# Mutating a nanobody against a CRISPR-associated protein from Clostridia

Target, a clostridial CRISPR-associated protein (possibly one domain of it): MRQAFLLFSHQLTKSQQDELENKFKVDKIIYLPSDLQSIWSNVPPELPSIKDYLEEIFCWLKEHSKPNDIVLVQGEFGAVFLTANFCIKEGLVPIYSTTRRDVAETILDDETIQTKRNFIHVRFREFEKWD

Starting binder, a 115-residue nanobody: QVQLQESGGGLVQAGGSLRLSCAVSGIIFRTLLFYWYRQAPGKQRELVAIIFVSGRTIYADSAKGRFTISRDNTKNTVYLQMDNLKPEDTAVYYCNAADENPQYWGQGTQVTVSS

Structure prediction before any mutation:
């Protein structure tokens, strides 16, 4: 049985869920509890260090995960880096969503142009070690 | 409708103390992460303190040793005890709550510390 833990601020689309189940052989998808989700989604940019801020998330992952479990790590850059390193050290498999930027322009009633930037999921990719 | 209402601000002499309150309604209080921020005129807003659901706290360097954030789940209220106040603590203080996605802000309360 392989689990996937979601450190992710969105709901999975059907295609993302299918990718986890079919390509990564995930049997169970686990979202963060609401208090941990709030921590993950709201990393304060003012903190000079976030290791202490994220402590409950790391403890929770250690308590509920098994070696080779998947962790989707998507969010604030520093938190992602720190958490991916934690996952590798614990024998977990950190992954992230790759995206393609899609730009749409809409002409409004007053002839102004509204630019909309969408990020479209392409695939999940494993975080890589240099060596 | 979610509401955060700060109170307890005012004018105080340097070295004095104030206790700010943030009353929360319209949402389940015990599951929220709370922040105190402050903003002086012409300056960027800065983090003062965090209190987690568990009651664990984190303080900005400017607040350590002088300020204490706390929460009371029975009164749905977050507090900021501010001791040994300095003129540089003069600012509007904001209570901020985080749910899974949206953040909620109070209106702010003015703290003025005279020398």
């Amino acid at each position: 049985m392989r689990q996937a833990f979601l450190l992710f601020s969105h709901q999975l689309t059907k295609s993302q869920q299918d990718e986890l189940e079919n390509k990564f052989k995930v049997d169970k998808i686990i979202y963060l509890p609401s208090d941990l989700q709030s921590i993950w989604s709201n990393v304060p940019p003012e903190l000079p260090s976030i290791k202490d801020y994220l402590e409950e998330i790391f403890c929770w992952l250690k308590e509920h995960s098994k070696p080779n479990d998947i962790v989707l790590v998507q969010g604030e850059f520093g938190a992602v880096f720190l958490t991916a390193n934690f996952c590798i050290k614990e024998g977990l498999v950190p992954i992230y969503s790759t995206t393609r930027r899609d730009v749409a322009e809409t002409i409004l009633d007053d002839e102004t142009i509204q630019t909309k930037r969408n990020f479209i999921h392409v695939r999940f990719r494993e975080f890589e070690k240099w060596d | 409708q979610v509401q955060l209402q700060e109170s307890g601000g005012g004018l105080v002499q340097a070295g004095g103390s104030l206790r700010l309150s943030c009353a929360v309604s319209g949402i389940i209080f015990r599951t929220l992460l709370f922040y105190w921020y402050r903003q002086a005129p012409g300056k960027q807003r800065e983090l003062v303190a965090i209190i987690f659901v568990s009651g664990r706290t984190i303080y900005a360097d400017s607040a350590k040793g002088r300020f204490t954030i706390s929460r009371d789940n029975t009164k749905n209220t977050v507090y900021l005890q501010m001791d040994n106040l300095k003129p540089e603590d003069t600012a509007v203080y904001y209570c901020n709550a985080a749910d899974e996605n949206p953040q909620y802000w109070g209106q702010g309360t003015q703290v003025t510390v005279s020398s």

The site included two helical stretches of the target, one around S38 and I39, the other around Y53 and the acidic D52, E55 and E56. Between them ran a loop carrying N42, P44, E46 and L47. The nanobody's CDR3 lay against the first stretch, its CDR2 reached both, and CDR1 and framework residues met the loop. Numbering is sequential along each chain, without an antibody scheme.

All structures here were predicted, and every outcome came from scoring those models, so nothing was measured.

## Candidate 1: I to V at position 58

The binder's I58, in CDR2, packed against target D52 and Y53. With valine, the modelled interface deteriorated sharply, and no reliable pose emerged. Losing a carbon may have weakened the packing, though that hardly explains so large an effect. The starting design remained the running best.

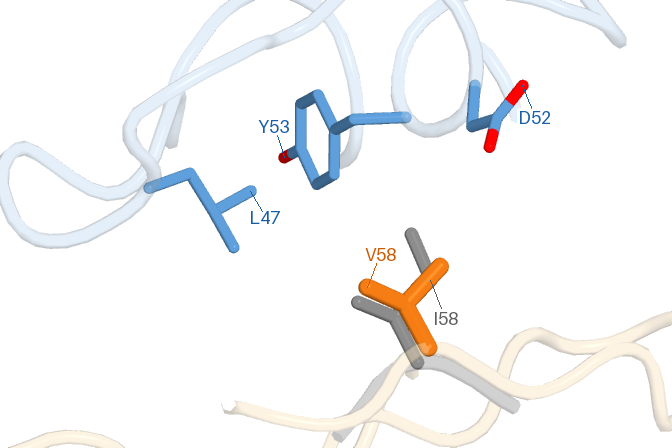
I to V at position 58 near target L47, D52 and Y53, with the old side chain gray, the new one orange and target residues blue. In every panel, a dashed line is a polar contact in that particular model; the text goes by what most predictions agree on, which may be fewer bonds.

## Candidate 2: F to E at position 52

F52 in CDR2 rested on target I39 and Y53. The glutamate candidate was far inferior by the score and was dropped. It could not be placed with confidence, plausibly because a charge had replaced a ring suited to this hydrophobic patch.

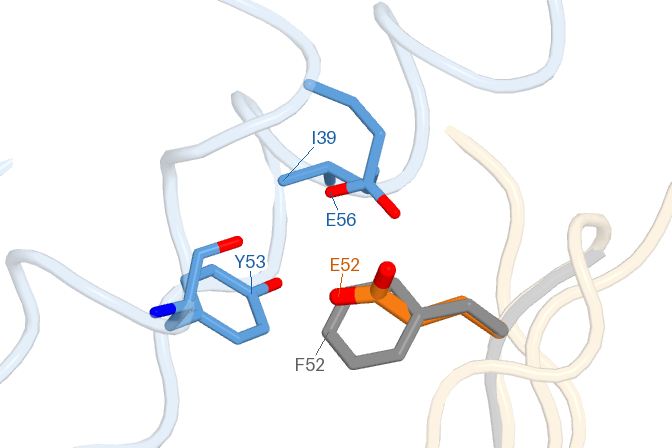
F to E at position 52, laid onto the earlier pose, with target I39, Y53 and E56.

## Candidate 3: T to S at position 31

T31 in CDR1 had no stable contact with the target. Serine left the score about level and was not kept. It grazed target S38, while binder L33 picked up target Y53 and binder I50 picked up target L47. These additions apparently counted for little.

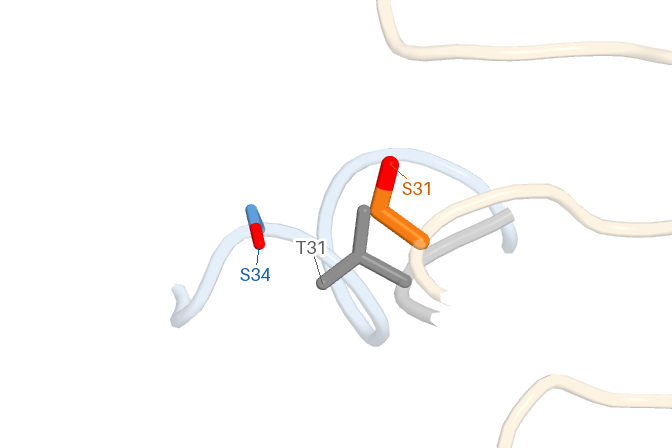
T to S at position 31, shown with target S34.

## Candidate 4: E to L at position 100

E100 in CDR3 lay against target S34 and Q37, and its backbone hydrogen-bonded to S38. Leucine made no real difference to the score, so the running best stood. Only the Q37 packing survived. Any benefit from removing an acid near an acidic surface may have been offset by the lost contacts.

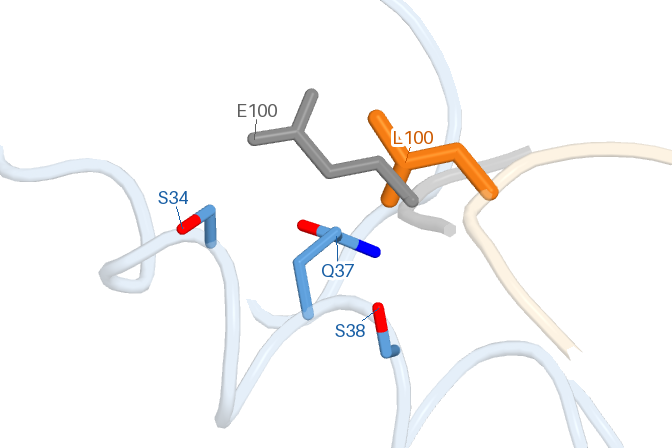
E to L at position 100 beside target S34, Q37 and S38.

## Candidate 5: R to E at position 56

R56 in CDR2 formed salt bridges with target D52 and E56, packed on the latter, and hydrogen-bonded to the backbone of D52 and Y53. Reversing its charge gave a far inferior candidate, which was discarded. No dependable pose was found. Glutamate would face like charges, and this version of the binder seemingly could not spare the arginine's contacts.

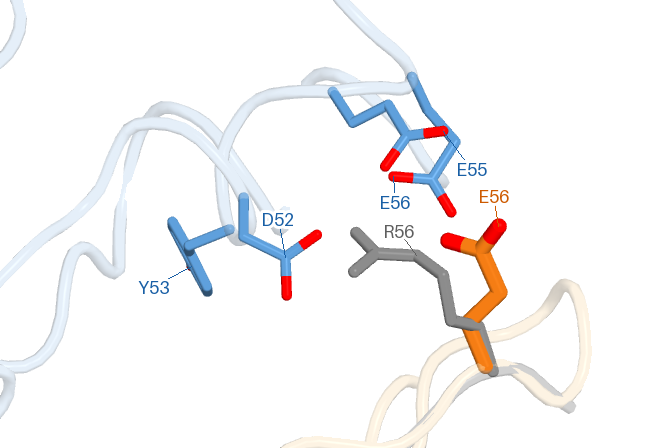
R to E at position 56, laid onto the earlier pose, with target D52, Y53, E55 and E56.

## Candidate 6: S to N at position 54 and R to E at position 56

S54 in CDR2 only brushed target E56, while R56 held the salt bridges and backbone bonds just described. The modelled interface again deteriorated severely, and neither mutation was kept. The pose was uncertain, as with the charge reversal alone, so asparagine offered no rescue and its own effect stayed unknown.

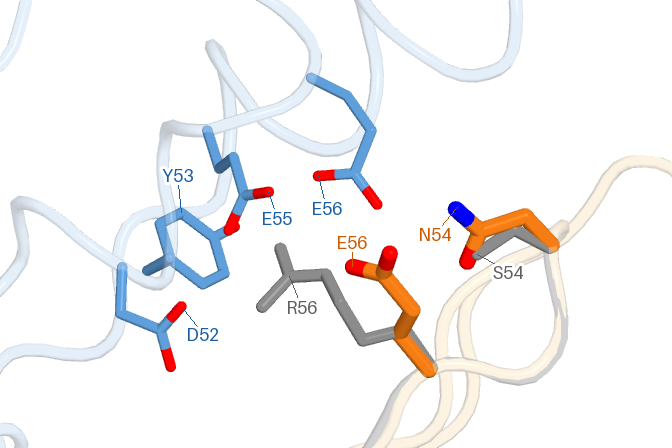
S to N at position 54 and R to E at position 56, laid onto the earlier pose, with target D52, Y53, E55 and E56.

## Candidate 7: I to F at position 50

I50 in CDR2 packed on target Y53. By the score, phenylalanine was much inferior, and it was rejected. The prediction settled on no trustworthy pose. Both residues are hydrophobic, so the likelier problem was fitting a large, rigid ring into the space.

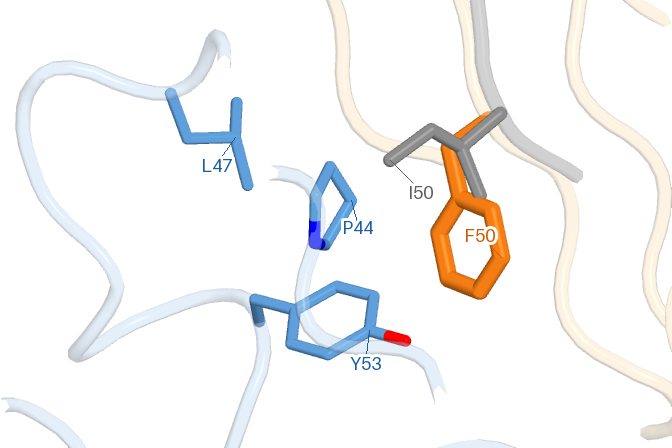
I to F at position 50 near target P44, L47 and Y53.

## Candidate 8: F to L at position 34

The binder's F34, in CDR1, made no persistent target contact. With leucine the modelled interface improved, and this candidate became the running best. L34 did not engage the target either, so the contacts do not explain the gain. An indirect effect on the shape of CDR1 is possible.

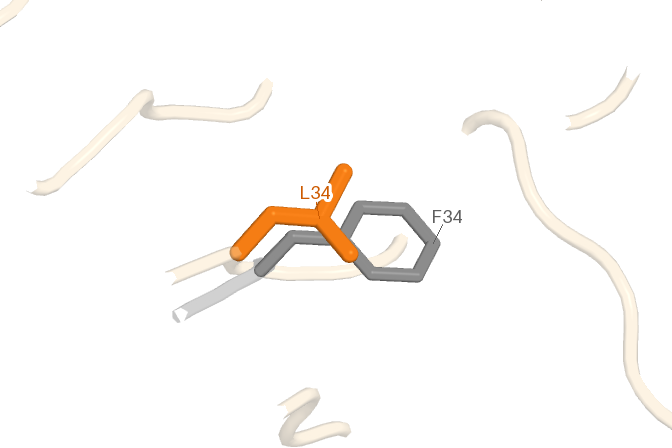
F to L at position 34, with no target residue close enough to be drawn.

## Candidate 9: I to Y at position 50 and F to W at position 52

Binder I50 and F52 both touched target Y53, with F52 also covering I39. Enlarging the two produced a far inferior score, and the pair was dropped. No convincing pose was predicted. Crowding would fit the earlier result with phenylalanine at 50, but the two mutations cannot be judged separately.

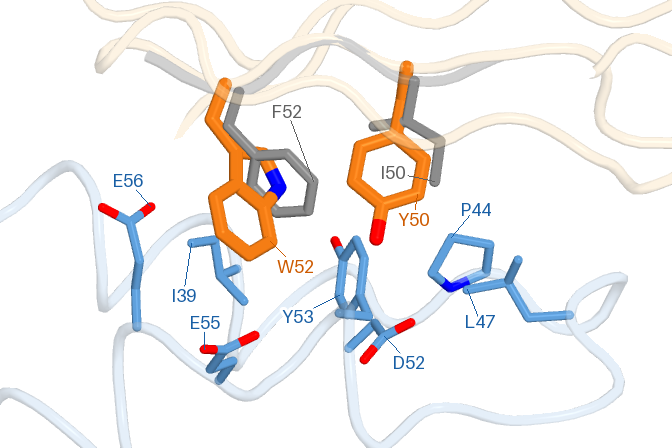
I to Y at position 50 and F to W at position 52, with target I39, P44, L47, D52, Y53, E55 and E56.

## Candidate 10: E to K at position 100

In the running best, E100 packed on target S34 and Q37, with backbone hydrogen bonds to S38 and S41. The lysine candidate was far superior by the score and was carried forward.

K100 kept the Q37 packing, and its backbone bonded to target S38 and N42. Binder N101 gained hydrogen bonds to target S41 and the backbone of S9, and binder L33 settled against target S38. Hydrogen bonds from binder Y37 to target E46 and from the binder's D99 backbone to target N42 were lost. Lysine formed no salt bridge, and leucine had already removed the acid without benefit, so a better-seated CDR3 seems a likelier reason than charge alone.

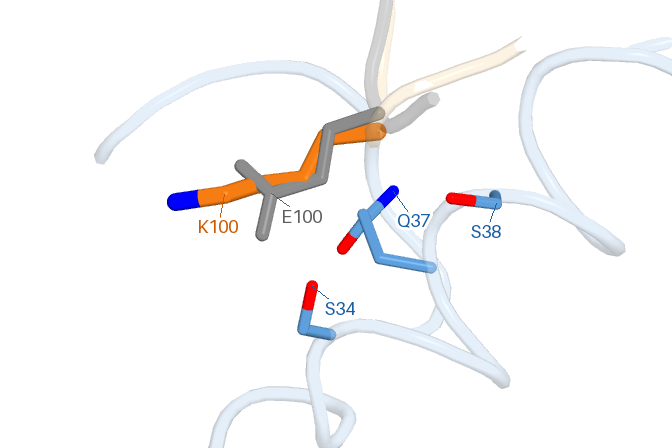
E to K at position 100 beside target S34, Q37 and S38.

## Candidate 11: D to Y at position 99

By now, D99 in CDR3 only skimmed target S34 and S38. Tyrosine improved the modelled interface and joined the running best. Its ring packed on target S34, although binder Q103 lost its hydrogen bond to target N42. A broad, neutral side chain probably covered this part of the helix better than a short acid.

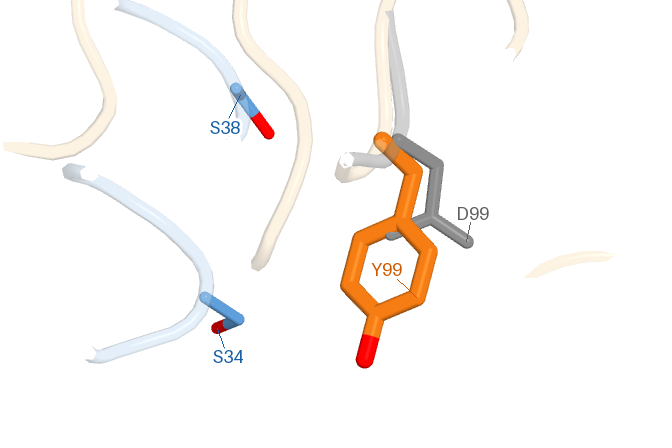
D to Y at position 99 with target S34 and S38.

## Candidate 12: Y to F at position 35 and P to D at position 102

Y35 in CDR1 hydrogen-bonded to the backbone of target N42 and packed on P44, whereas P102 in CDR3 had no lasting contact. Together the mutations were superior by the score, and both were retained.

F35 only lightly touched target N42 and P44, and D102 grazed N42. The gains lay elsewhere: binder L33 packed on target Y53, R56 added a salt bridge to target E55, and Q103 recovered its bond to target N42. The binder may have shifted slightly, but neither mutation can be credited alone.

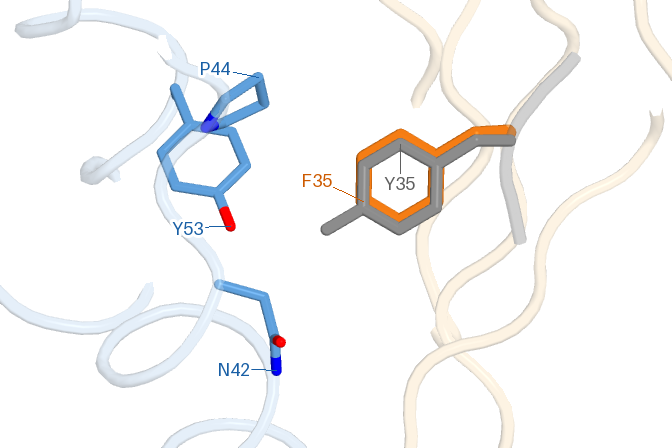
Y to F at position 35 with target N42, P44 and Y53.

## Candidate 13: I to L at position 58

I58 still lay against target D52 and Y53. The score was essentially unchanged with leucine, so isoleucine stayed. L58 preserved both contacts, as might be expected from a side chain of equal size, although binder R56 lost its salt bridge to target D52.

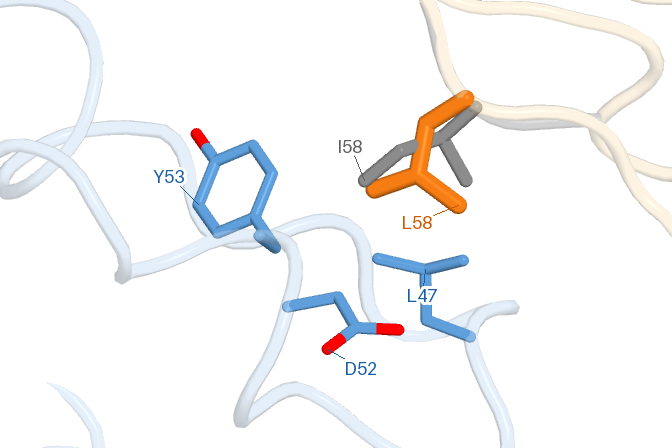
I to L at position 58 near target L47, D52 and Y53.

## Candidate 14: K to T at position 100

K100 now packed on target S34 and Q37 and bonded through its backbone to S38 and N42. Threonine scored about the same and did not displace it. T100 reproduced all those contacts, suggesting that backbone placement mattered more here than a positive charge.

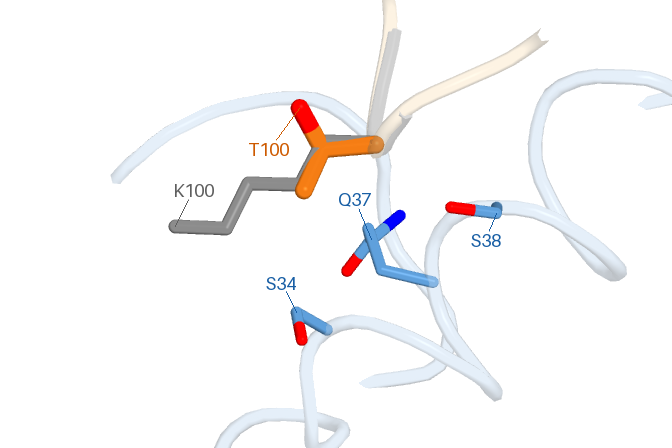
K to T at position 100 beside target S34, Q37 and S38.

## Candidate 15: I to N at position 58

This mutation put a polar amide where I58 packed on target D52 and Y53. The modelled interface held steady, and the running best was unchanged. N58 hydrogen-bonded to target D52 and binder L47 gained packing on target P44, while binder R56 lost its salt bridge to target E55. The new contacts may have compensated for the old. Valine had been tried in the starting design, which may have been less forgiving.

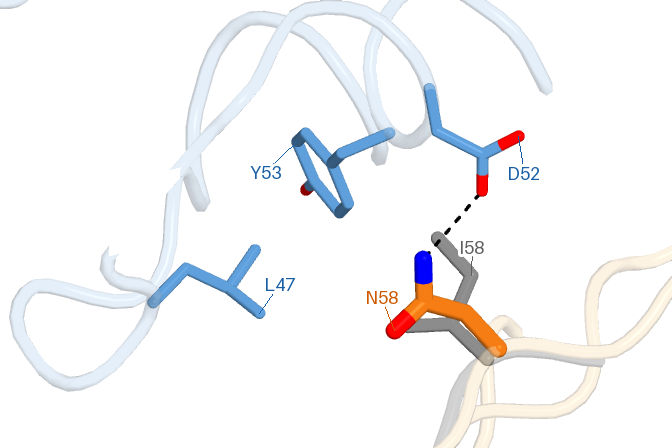
I to N at position 58 near target L47, D52 and Y53.

## Candidate 16: R to E at position 56

At this stage R56 formed salt bridges with target D52, E55 and E56, packed on E55 and bonded to the D52 backbone. This time the charge reversal scored roughly level with the running best, and it was not adopted. The glutamate made only slight contact with target E56. Since the same mutation had been very costly earlier, the intervening changes had presumably made the pose less dependent on arginine.

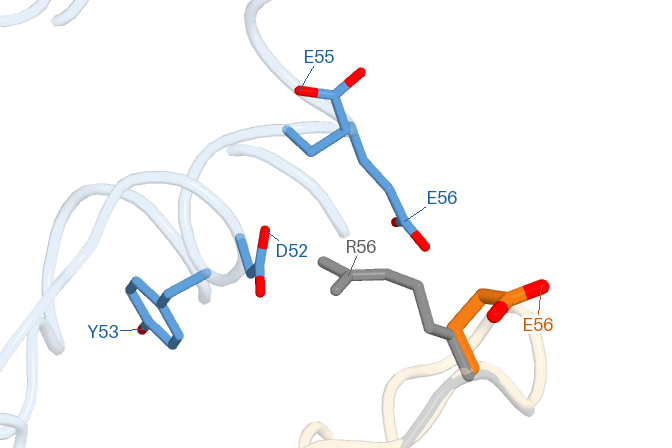
R to E at position 56 with target D52, Y53, E55 and E56.

## Candidate 17: I to A at position 50 and A to F at position 98

Binder I50 packed on target Y53, and A98 in CDR3 on target N42. The double mutant was inferior by the score and was set aside. A50 had no consistent target contact, while F98 still met N42. Also lost were binder L33's packing on target Y53, I58's packing on target D52 and Q103's bond to target N42. A gap at 50 or crowding at 98 could have been responsible.

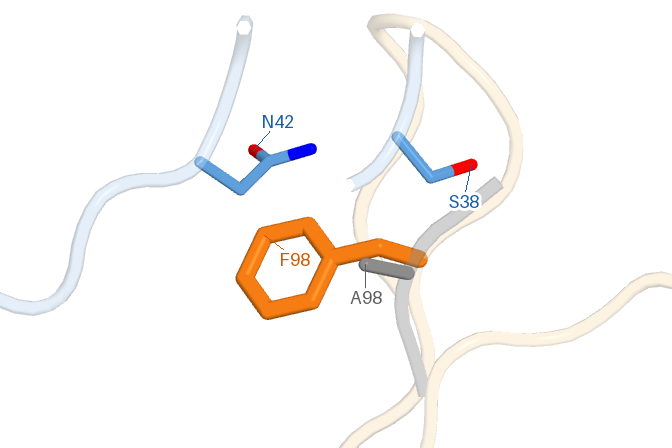
A to F at position 98 with target S38 and N42.

## The overall best design

Candidate 12 was the overall best, far superior to the start by the score and with a confidently predicted interface. It carried F to L at position 34, Y to F at 35, D to Y at 99, E to K at 100 and P to D at 102.

Its sequence: QVQLQESGGGLVQAGGSLRLSCAVSGIIFRTLLLFWYRQAPGKQRELVAIIFVSGRTIYADSAKGRFTISRDNTKNTVYLQMDNLKPEDTAVYYCNAAYKNDQYWGQGTQVTVSS

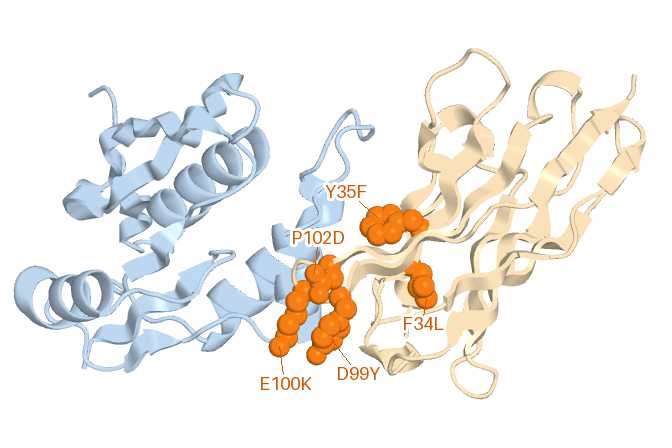
The whole final complex, with the target pale blue, the binder pale orange and the side chains that differ from the start as orange spheres.

## What this target wants from a binder

The predictions favored well-fitted hydrophobic cover over target I39 and Y53, supplied by binder L33, I50 and F52. Isoleucine at 50 and phenylalanine at 52 look worth keeping: every candidate that altered either was inferior, including those with a ring at 50 or an acid at 52.

Along the helix from target S34 to S41, the models preferred tyrosine at binder position 99 and lysine or threonine at 100 over the original acids. The final pose had backbone bonds from position 100 to target S38 and N42, with polar N101 reaching target S9 and S41, and Q103 reaching N42. Leucine at 34 helped without direct contact, while F35 and D102 were supported only as a pair.

At the target's acidic D52, E55 and E56, arginine at binder position 56 was the safer predicted choice, next to isoleucine, leucine or asparagine at 58. Glutamate at 56 and valine at 58 are best avoided in a binder resembling the start. The improved design tolerated that glutamate, however, so a mutation's predicted cost depended on the rest of the interface.